# Side Chains at the Interface of a Nanobody and an rRNA Maturation Factor

The surface this nanobody covers on its target, a bacterial rRNA maturation factor, combines a loop near the start of the chain with a helical patch where hydrophobic and charged side chains lie close together. All structures and binding outcomes here come from computation, not measurement.

Target sequence: MIKVLVTKQSNYPVKVPAIKKKLADFFTQKGIVSDAEVTVAIVGEKKMKEIGAKYLKDGKLHNVLSFVAEDVKGKFVYPPDDKIRLGEIIVCYPVAVKESIEEGVLIDERVYELIEHGALHLLGFHHEDQV

Starting binder: EVQLVESGGGLVKPGGSLRLSCAASGFTFSDYVMAWFRQAPGKEREFVSAILPDDEPIYADSVKGRFTISRDNAKNSLYLQMNSLRAEDTAVYYCAAFDVFPSDARGSSPAVWGQGTLVTVSS

Folding the sequences together gives this model.
């Protein structure tokens, strides 16, 4: 079972049930068969700049960032279950909107495209532990 | 039927100010992302500013700090306050409305565009 947790910093209009289903299906198609959890955070420009400055030291406004569990100092203390923590995907909603209207893509489609891009990034880092 | 009508364009000297208005009819204004675009002669239309349904503004880097977007939902009106105008701000300015949740069951409507209002910044 892939559990998708979605949080929003403001009342950003997104289709949360659709995001959960699409992202869970995406990870299943990529071969995640164990119980797993991923967090998607929808944030504004100020918060995204703060995250970029704190963790990437680049001062840039990013459209999407992702952090595997290993990117956080030490392992997170999760509930004592056997779930795999895939990591966190952070999307800047104002940037997603700007990109969608500049490129002629629907807003909800661009939001999910960024989430999926972040998901691909998580899968790259997550597979590094094989031996 | 959704319609957008811009007004407030005109001739202004560099360093001056103008306020653009956009009157909307035929929809609930507060449920849309409202935006300003501009097109200078011989150039592609470019993004200027948008305002989200929760009133969070978005600005192109070239106008940030000089332009302020706002809306009045009771009047179904969108505004762009333009300060510290420069020659490169000369363009036709367009109001646009973008549906946040285009319905798959109803078929998505494209963005709705106004007719444009000309802003000329010249000595």
């Amino acid at each position: 079972m892939i559990k998708v947790l979605v949080t929003k910093q403001s009342n950003y209009p997104v289709k949360v049930p659709a995001i959960k289903k699409k992202l869970a299906d995406f990870f299943t198609q990529k071969g995640i068969v164990s119980d797993a959890e991923v967090t998607v955070a929808i944030v504004g420009e100020k918060k995204m700049k703060e995250i970029g400055a704190k963790y990437l030291k680049d001062g840039k406004l990013h459209n999407v960032l992702s952090f595997v569990a290993e990117d956080v100092k030490g392992k997170f203390v999760y509930p004592p279950d056997d779930k795999i923590r895939l990591g966190e995907i952070i999307v800047c909603y104002p940037v997603a909107v700007k990109e969608s209207i500049e490129e002629g893509v629907l807003i909800d489609e661009r939001v999910y495209e960024l989430i999926e891009h972040g998901a691909l990034h998580l899968l790259g880092f997550h597979h590094e532990d094989q031996v | 039927e959704v319609q957008l009508v811009e007004s407030g364009g005109g001739l202004v000297k560099p360093g001056g100010s103008l306020r653009l208005s956009c009157a909307a009819s035929g929809f609930t204004f507060s449920d849309y992302v409202m935006a300003w675009f501009r097109q200078a002669p011989g150039k592609e239309r470019e993004f200027v500013s948008a305002i989200l349904p929760d009133d969070e503004p978005i600005y192109a880097d070239s106008v940030k700090g000089r332009f302020t977007i706002s809306r009045d939902n009771a009047k179904n009106s969108l505004y762009l306050q333009m300060n510290s105008l420069r020659a490169e701000d000369t363009a036709v300015y367009y109001c646009a409305a973008f549906d946040v949740f285009p319905s798959d069951a109803r078929g998505s409507s494209p963005a709705v565009w106004g007719q444009g209002t000309l802003v000329t910044v010249s000595s």

Residues are numbered sequentially along each chain, not by an antibody scheme. Every change is in the binder, whose binding loops are CDR1, CDR2 and CDR3. Each step is compared with the working design, the best so far.

## 1. Val33Leu + Leu52Tyr + Pro102Asp + Ser108Asp

Binder Val33 rests on target Val97 and Ile107, and Leu52 on target Tyr12, Tyr93, Pro94 and Val97. Pro102 meets target Leu106, which Ser108 grazes. Does this variant bind more tightly or more loosely?

Far more loosely, the prediction says. No reliable pose emerges. Larger side chains at 33 and 52 may crowd the helical patch, but no single change can be blamed.

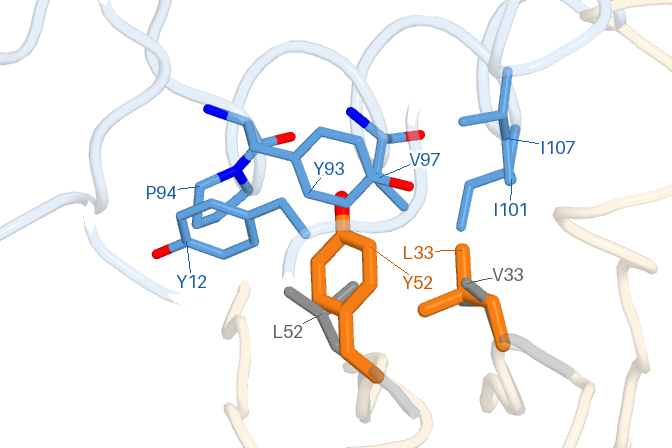
Leu52Tyr and Val33Leu are overlaid on the earlier pose, with old side chains gray, new ones orange, and target residues, including Tyr12, Tyr93 and Val97, blue. The close-ups each come from a single predicted structure, whose polar contacts are dashed; some don't hold up in repeat predictions, and the text doesn't count them.

## 2. Asp99Ala

Asp99, in CDR3, only brushes target Ile107. Which binds more strongly, the variant or the working design?

The variant is predicted to be stronger and is carried forward. Alanine makes the same faint contact, so contacts do not explain the gain. Shedding a negative charge may suit this position.

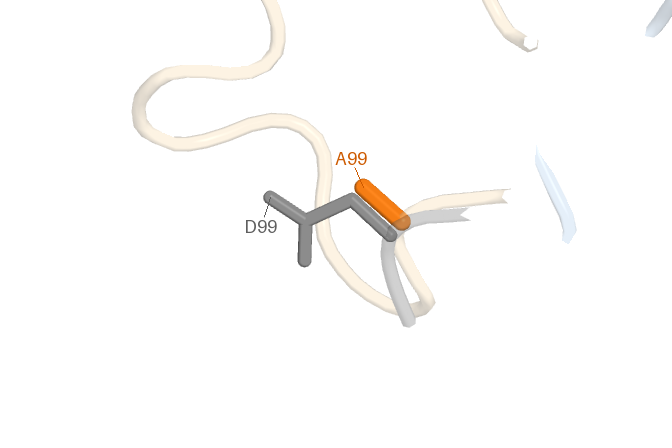
Asp99Ala is shown, with no target residue close enough to draw.

## 3. Ala99Pro + Ser109Lys

Binder Ala99 grazes target Ile107, while Ser109 has no lasting contact. Do these CDR3 changes compromise binding?

They do not; they strengthen predicted binding, and both are kept. The contacts stay as they were. Proline may stiffen the loop, or lysine may complement the target's acidic residues, but the effects cannot be separated.

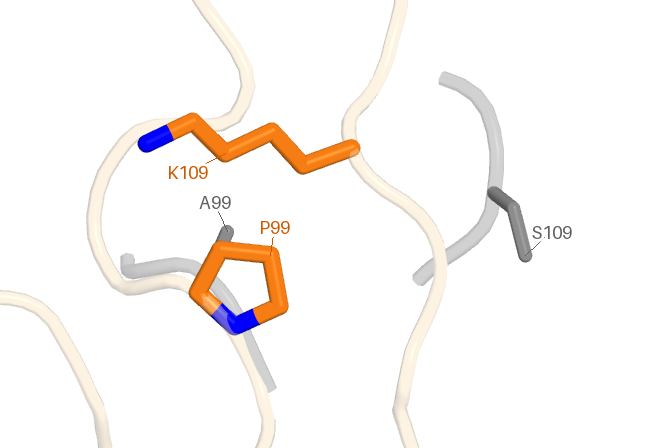
Ala99Pro and Ser109Lys appear with no target residue in drawing range.

## 4. Leu52Arg

Leu52, in CDR2, now nestles against target Tyr12, Tyr93 and Val97. Does the arginine variant bind more tightly?

No, it is predicted to bind far less tightly, and it cannot be placed with confidence. A long, charged side chain is probably costly to bury among aromatic rings and a valine.

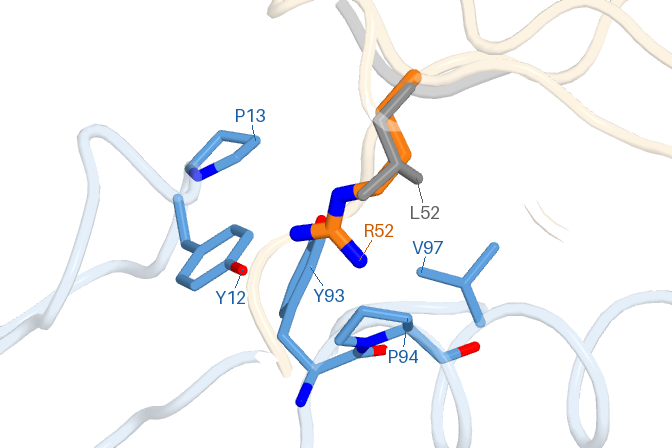
Leu52Arg is laid onto the earlier pose beside target Tyr12, Tyr93 and Val97.

## 5. Asp54Asn + Asp104Leu

Asp54, in CDR2, hydrogen-bonds to target Ser10, and Asp104, in CDR3, has no steady partner. What is the likely effect of replacing both?

Likely no real difference in predicted binding, so the working design stays. Asn54 bonds to the backbone of target Ser10, and Leu104 remains unengaged. Position 54 seems not to need a charge.

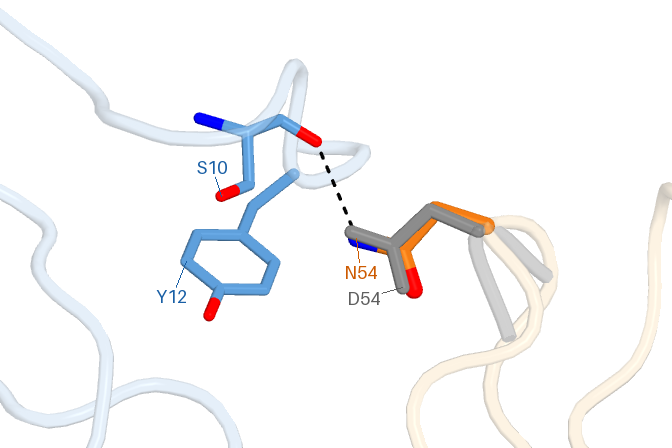
Asp54Asn is shown with target Ser10 and Tyr12.

## 6. Phe98Leu

Phe98, in CDR3, presses on target Ile101. Is leucine likely to make the binder stickier?

No, much less sticky, by prediction. Leu98 still reaches target Ile101, and binder Glu56 gains contact with target Pro94, but the binder's framework Phe47 loses target Lys98 and Glu102. The ring at 98 may help seat the framework against the helix.

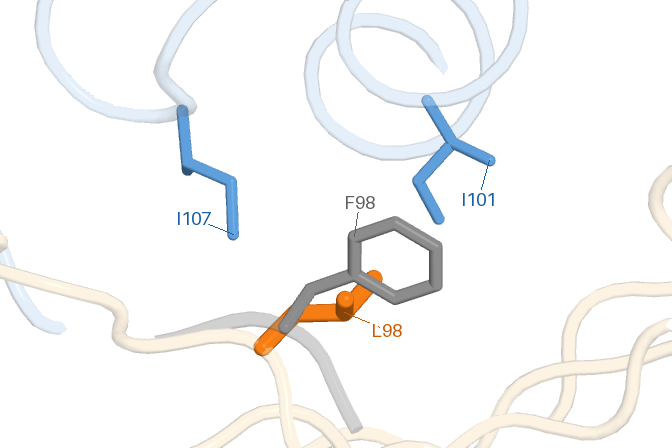
Phe98Leu is shown with target Ile101 and Ile107.

## 7. Asp31Ser + Phe101Tyr + Pro102Arg + Gly107Ser

Binder Phe101 lies along target Pro13, Val14 and Lys15, and Pro102 against target Leu106 and Asp108. Binder Asp31 and Gly107 make no steady contact. Is the variant's grip tighter or looser?

Neither; it is predicted to bind about as well and is not kept. Tyr101 retains the loop contacts, suggesting room for a hydroxyl. Arg102 touches target Leu106, makes a backbone hydrogen bond to target Asp108 and forms a salt bridge with target Glu109. Binder Ser103 also bonds to target Lys15, and binder Pro110 meets target Gly104 and Val105. Extra contacts need not bring a net gain.

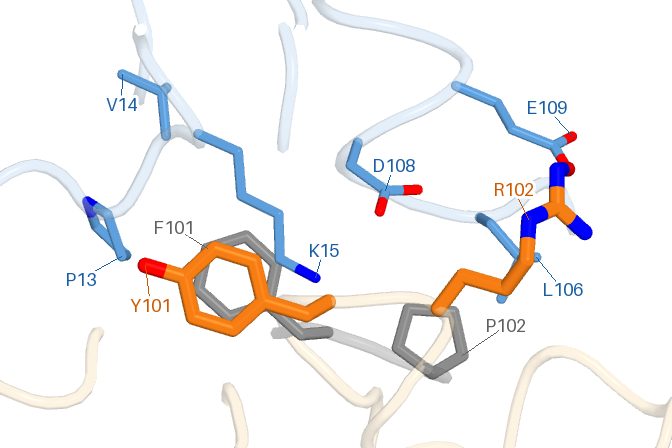
Phe101Tyr and Pro102Arg appear with target Pro13, Val14, Lys15, Leu106, Asp108 and Glu109.

## 8. Leu52Trp + Glu56Val + Ile58Tyr + Pro102His

Binder Leu52 and Glu56 share target Tyr12, to which Glu56 hydrogen-bonds. Ile58 covers target Pro94, Val97 and Lys98, and Pro102 meets target Leu106 and Asp108. Which ranks higher, variant or working design?

The working design is predicted to bind far more strongly. The variant has no dependable pose. Bulky rings in CDR2 may overfill the interface, and valine cannot replace the side-chain hydrogen bond, though neither cause is isolated.

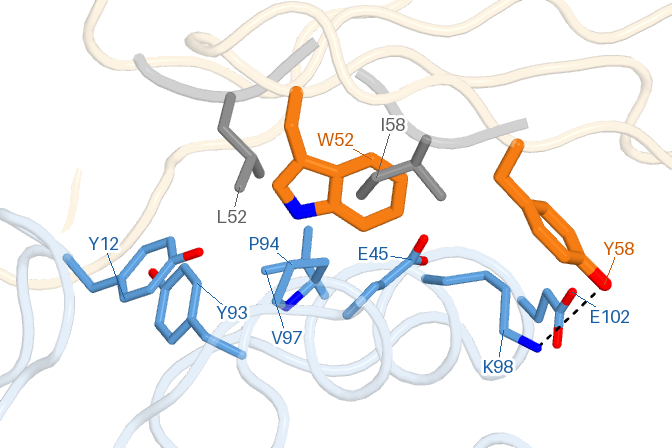
Leu52Trp and Ile58Tyr appear with target residues including Tyr12, Pro94, Val97 and Lys98.

## 9. Pro102Arg + Ser103Tyr

Binder Pro102 leans on target Leu106 and Asp108, while Ser103 skims target Lys15. Does this pair compromise binding?

Yes, predicted binding is compromised. Arg102 keeps both contacts and again adds the backbone hydrogen bond and the salt bridge to target Glu109, while Tyr103 finds no steady partner. The contacts leave the loss unexplained.

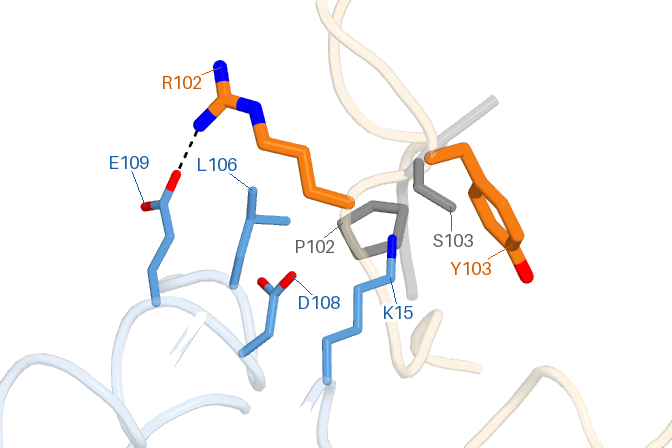
Pro102Arg and Ser103Tyr are shown with target Lys15, Leu106, Asp108 and Glu109.

## 10. Phe101Trp + Pro102Tyr

Binder Phe101 covers target Pro13, Val14 and Lys15, and Pro102 touches target Leu106 and Asp108. Do larger rings bind more tightly?

No, far less tightly in the model. Trp101 reaches the same loop residues, and Tyr102 keeps only target Leu106. The added bulk may fit poorly, though either change could be responsible.

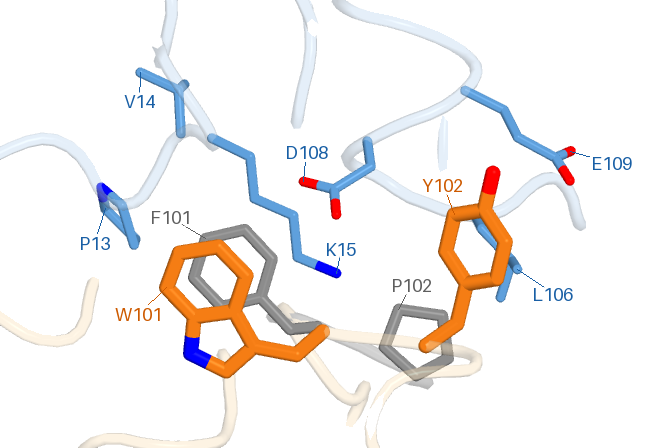
Phe101Trp and Pro102Tyr appear with target residues including Pro13, Lys15 and Leu106.

## 11. Phe101Ile

The ring of binder Phe101 spans target Pro13, Val14 and Lys15. What is the likely effect of isoleucine here?

A large loss in predicted binding. Ile101 touches the same residues, so the difference probably lies in shape: a branched side chain cannot offer the loop a broad, flat face.

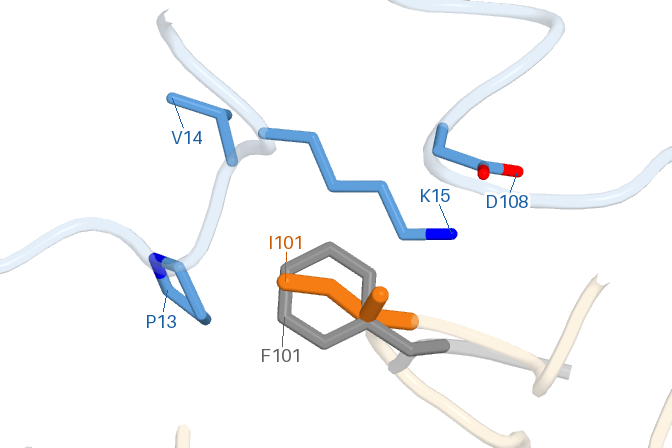
Phe101Ile is shown with target Pro13, Val14, Lys15 and Asp108.

## 12. Asp54Asn + Pro57Ala + Ser103Asp + Arg106Leu

Binder Asp54 hydrogen-bonds to target Ser10, and Ser103 brushes target Lys15. Binder Pro57 and Arg106 have no lasting contact. Is this set likely to make the binder stickier?

Yes, it is predicted to be stickier and becomes the working design. Asn54 only grazes target Ser10 and Tyr12, and the other new residues make no steady contact. Elsewhere, binder Val100 gains a backbone-to-backbone hydrogen bond with target Asp108, which binder Phe101 now also touches. Binder Leu52 loses target Val97, and binder Pro102 loses target Leu106. CDR3 may be settling more favorably, but the credit belongs to the whole set.

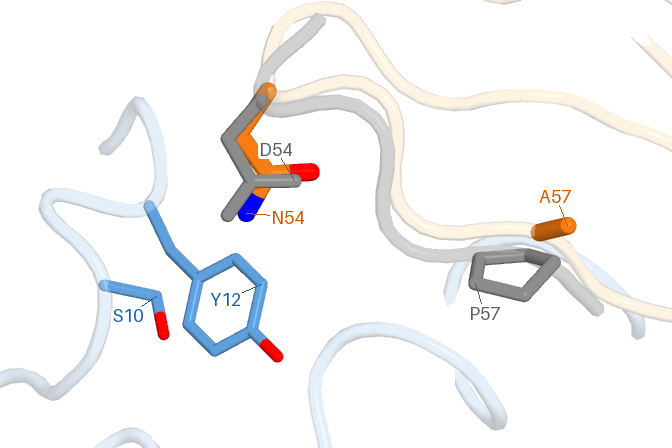
Asp54Asn and Pro57Ala are shown with target Ser10 and Tyr12.

## 13. Val33Leu + Leu52Met + Glu56Phe + Phe98Val

Binder Val33 sits on target Val97 and Ile107, Leu52 on target Tyr12 and Tyr93, and Phe98 on target Ile101. Glu56 bonds to target Tyr12. Does the variant hold more tightly or more loosely?

Far more loosely, as computed, and without a trustworthy pose. All the new side chains are hydrophobic, which suggests that greasiness cannot substitute for fit.

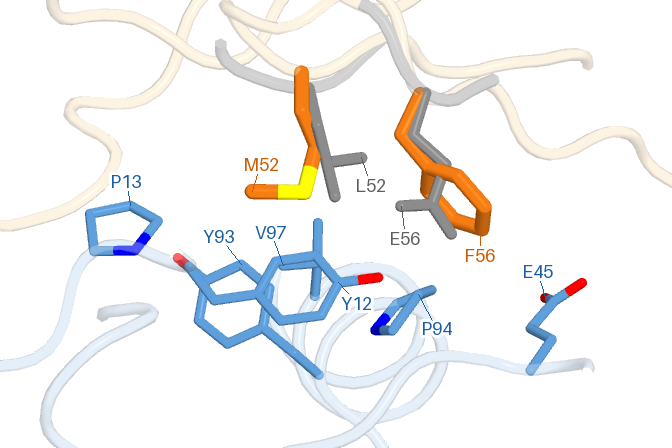
Leu52Met and Glu56Phe are overlaid on the earlier pose near target Tyr12, Glu45 and Tyr93.

## 14. Phe101Ser

Binder Phe101 now contacts target Pro13, Val14, Lys15 and Asp108. Which binds more strongly, the serine variant or the working design?

The working design is predicted to be stronger. Ser101 merely skims target Lys15 and Asp108, although binder Pro102 gains contact with the latter. Serine is probably too small to replace the ring's surface.

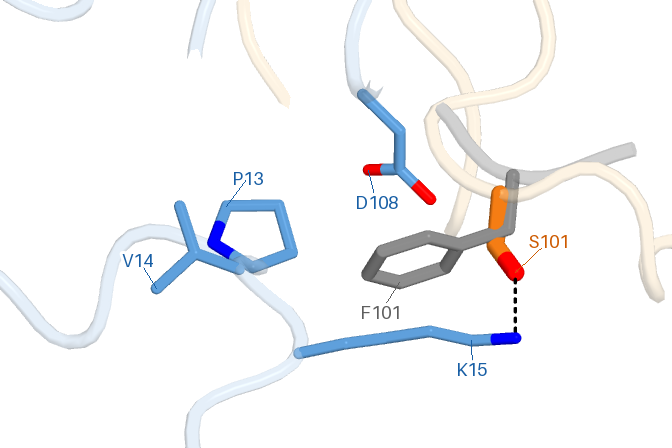
Phe101Ser is shown with target Pro13, Val14, Lys15 and Asp108.

## 15. Val33Ile + Asn54Tyr + Val100His + Phe101Leu

Binder Val33 meets target Val97 and Ile107, and Asn54 grazes target Ser10 and Tyr12. Val100 and Phe101 both engage target Pro13 and Asp108, with Phe101 extending to target Val14 and Lys15. Do these changes compromise binding?

Yes, predicted binding suffers greatly, and no convincing pose is found. Losing the ring at 101 plausibly contributes, as in steps 11 and 14, but the other changes may too.

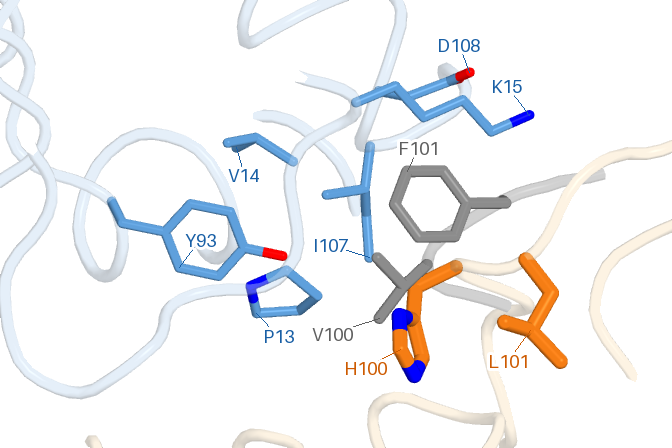
Val100His and Phe101Leu are laid onto the earlier pose near target Pro13, Lys15 and Asp108.

## 16. Ala105Ile

Ala105, in CDR3, has no steady hold on the target. Does the isoleucine variant bind more tightly?

No, about as tightly in the model, so alanine stays. Ile105 is likewise unengaged. The backbone bond between binder Val100 and target Asp108 disappears, suggesting that it is not essential.

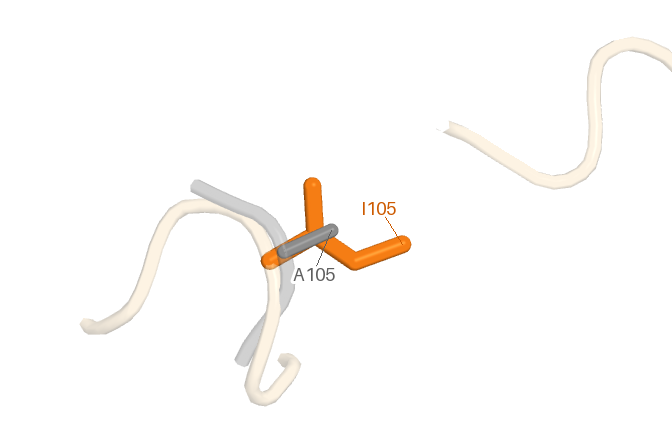
Ala105Ile appears with no target residue near enough to draw.

## 17. Ala57Pro + Ser108Asn

Neither Ala57, in CDR2, nor Ser108, in CDR3, makes lasting contact. Is this pair likely to make the binder stickier?

No, predicted binding is about unchanged, and the working design stands. Pro57 has no steady partner, Asn108 brushes target Leu106, and binder Leu52 regains target Val97. This hints that Pro57Ala is not the main contributor in step 12.

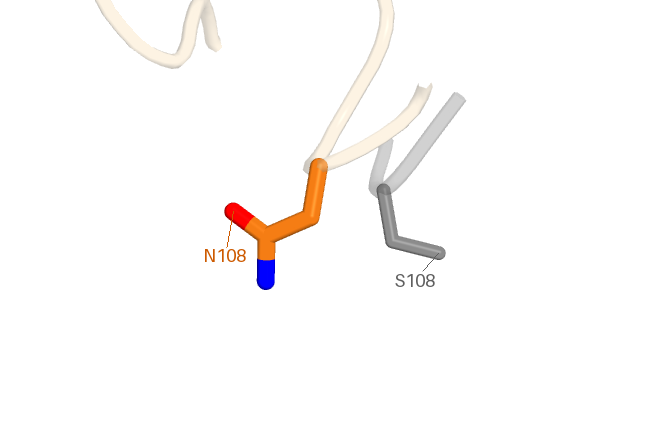
Ser108Asn is shown with no target residue in drawing range.

## What the predictions favor

The best design overall comes from step 12. It carries Asp54Asn + Pro57Ala + Asp99Pro + Ser103Asp + Arg106Leu + Ser109Lys and is predicted to bind far better than the start, with a confidently modelled interface.

Final binder: EVQLVESGGGLVKPGGSLRLSCAASGFTFSDYVMAWFRQAPGKEREFVSAILPNDEAIYADSVKGRFTISRDNAKNSLYLQMNSLRAEDTAVYYCAAFPVFPDDALGSKPAVWGQGTLVTVSS

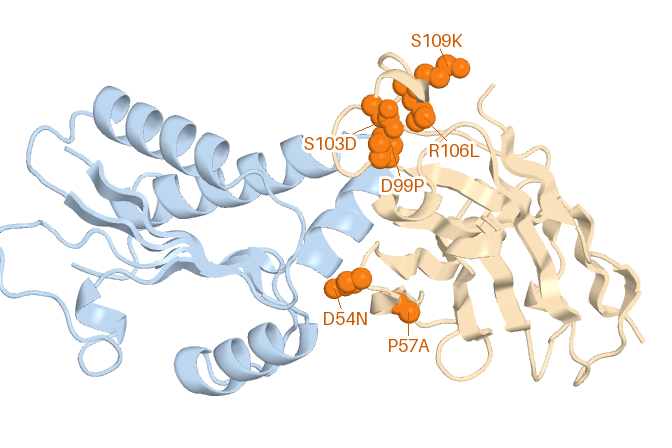
The whole final complex shows the target in pale blue and the binder in pale orange, with side chains that differ from the start as orange spheres.

The predictions favor a closely fitted, largely hydrophobic interface. Binder Val33, Ile58 and Phe98, with framework Phe37 and Phe47, cover the helical patch around target Val97 and Ile101. Binder Leu52 and the hydrogen-bonding Glu56 hold target Tyr12, while binder Val100 and Phe101 reach both target Pro13 and Asp108. Position 98 prefers phenylalanine to leucine, and position 101 favors a ring of phenylalanine's size, with tyrosine tolerated in one combination.

The predicted gains come from changes at the margins, such as replacing the binder's aspartate at 99 with a small, uncharged residue. The predictions argue against arginine at 52, against giving up the ring at 98 or 101, and against reshaping several central side chains at once, particularly with bulkier ones.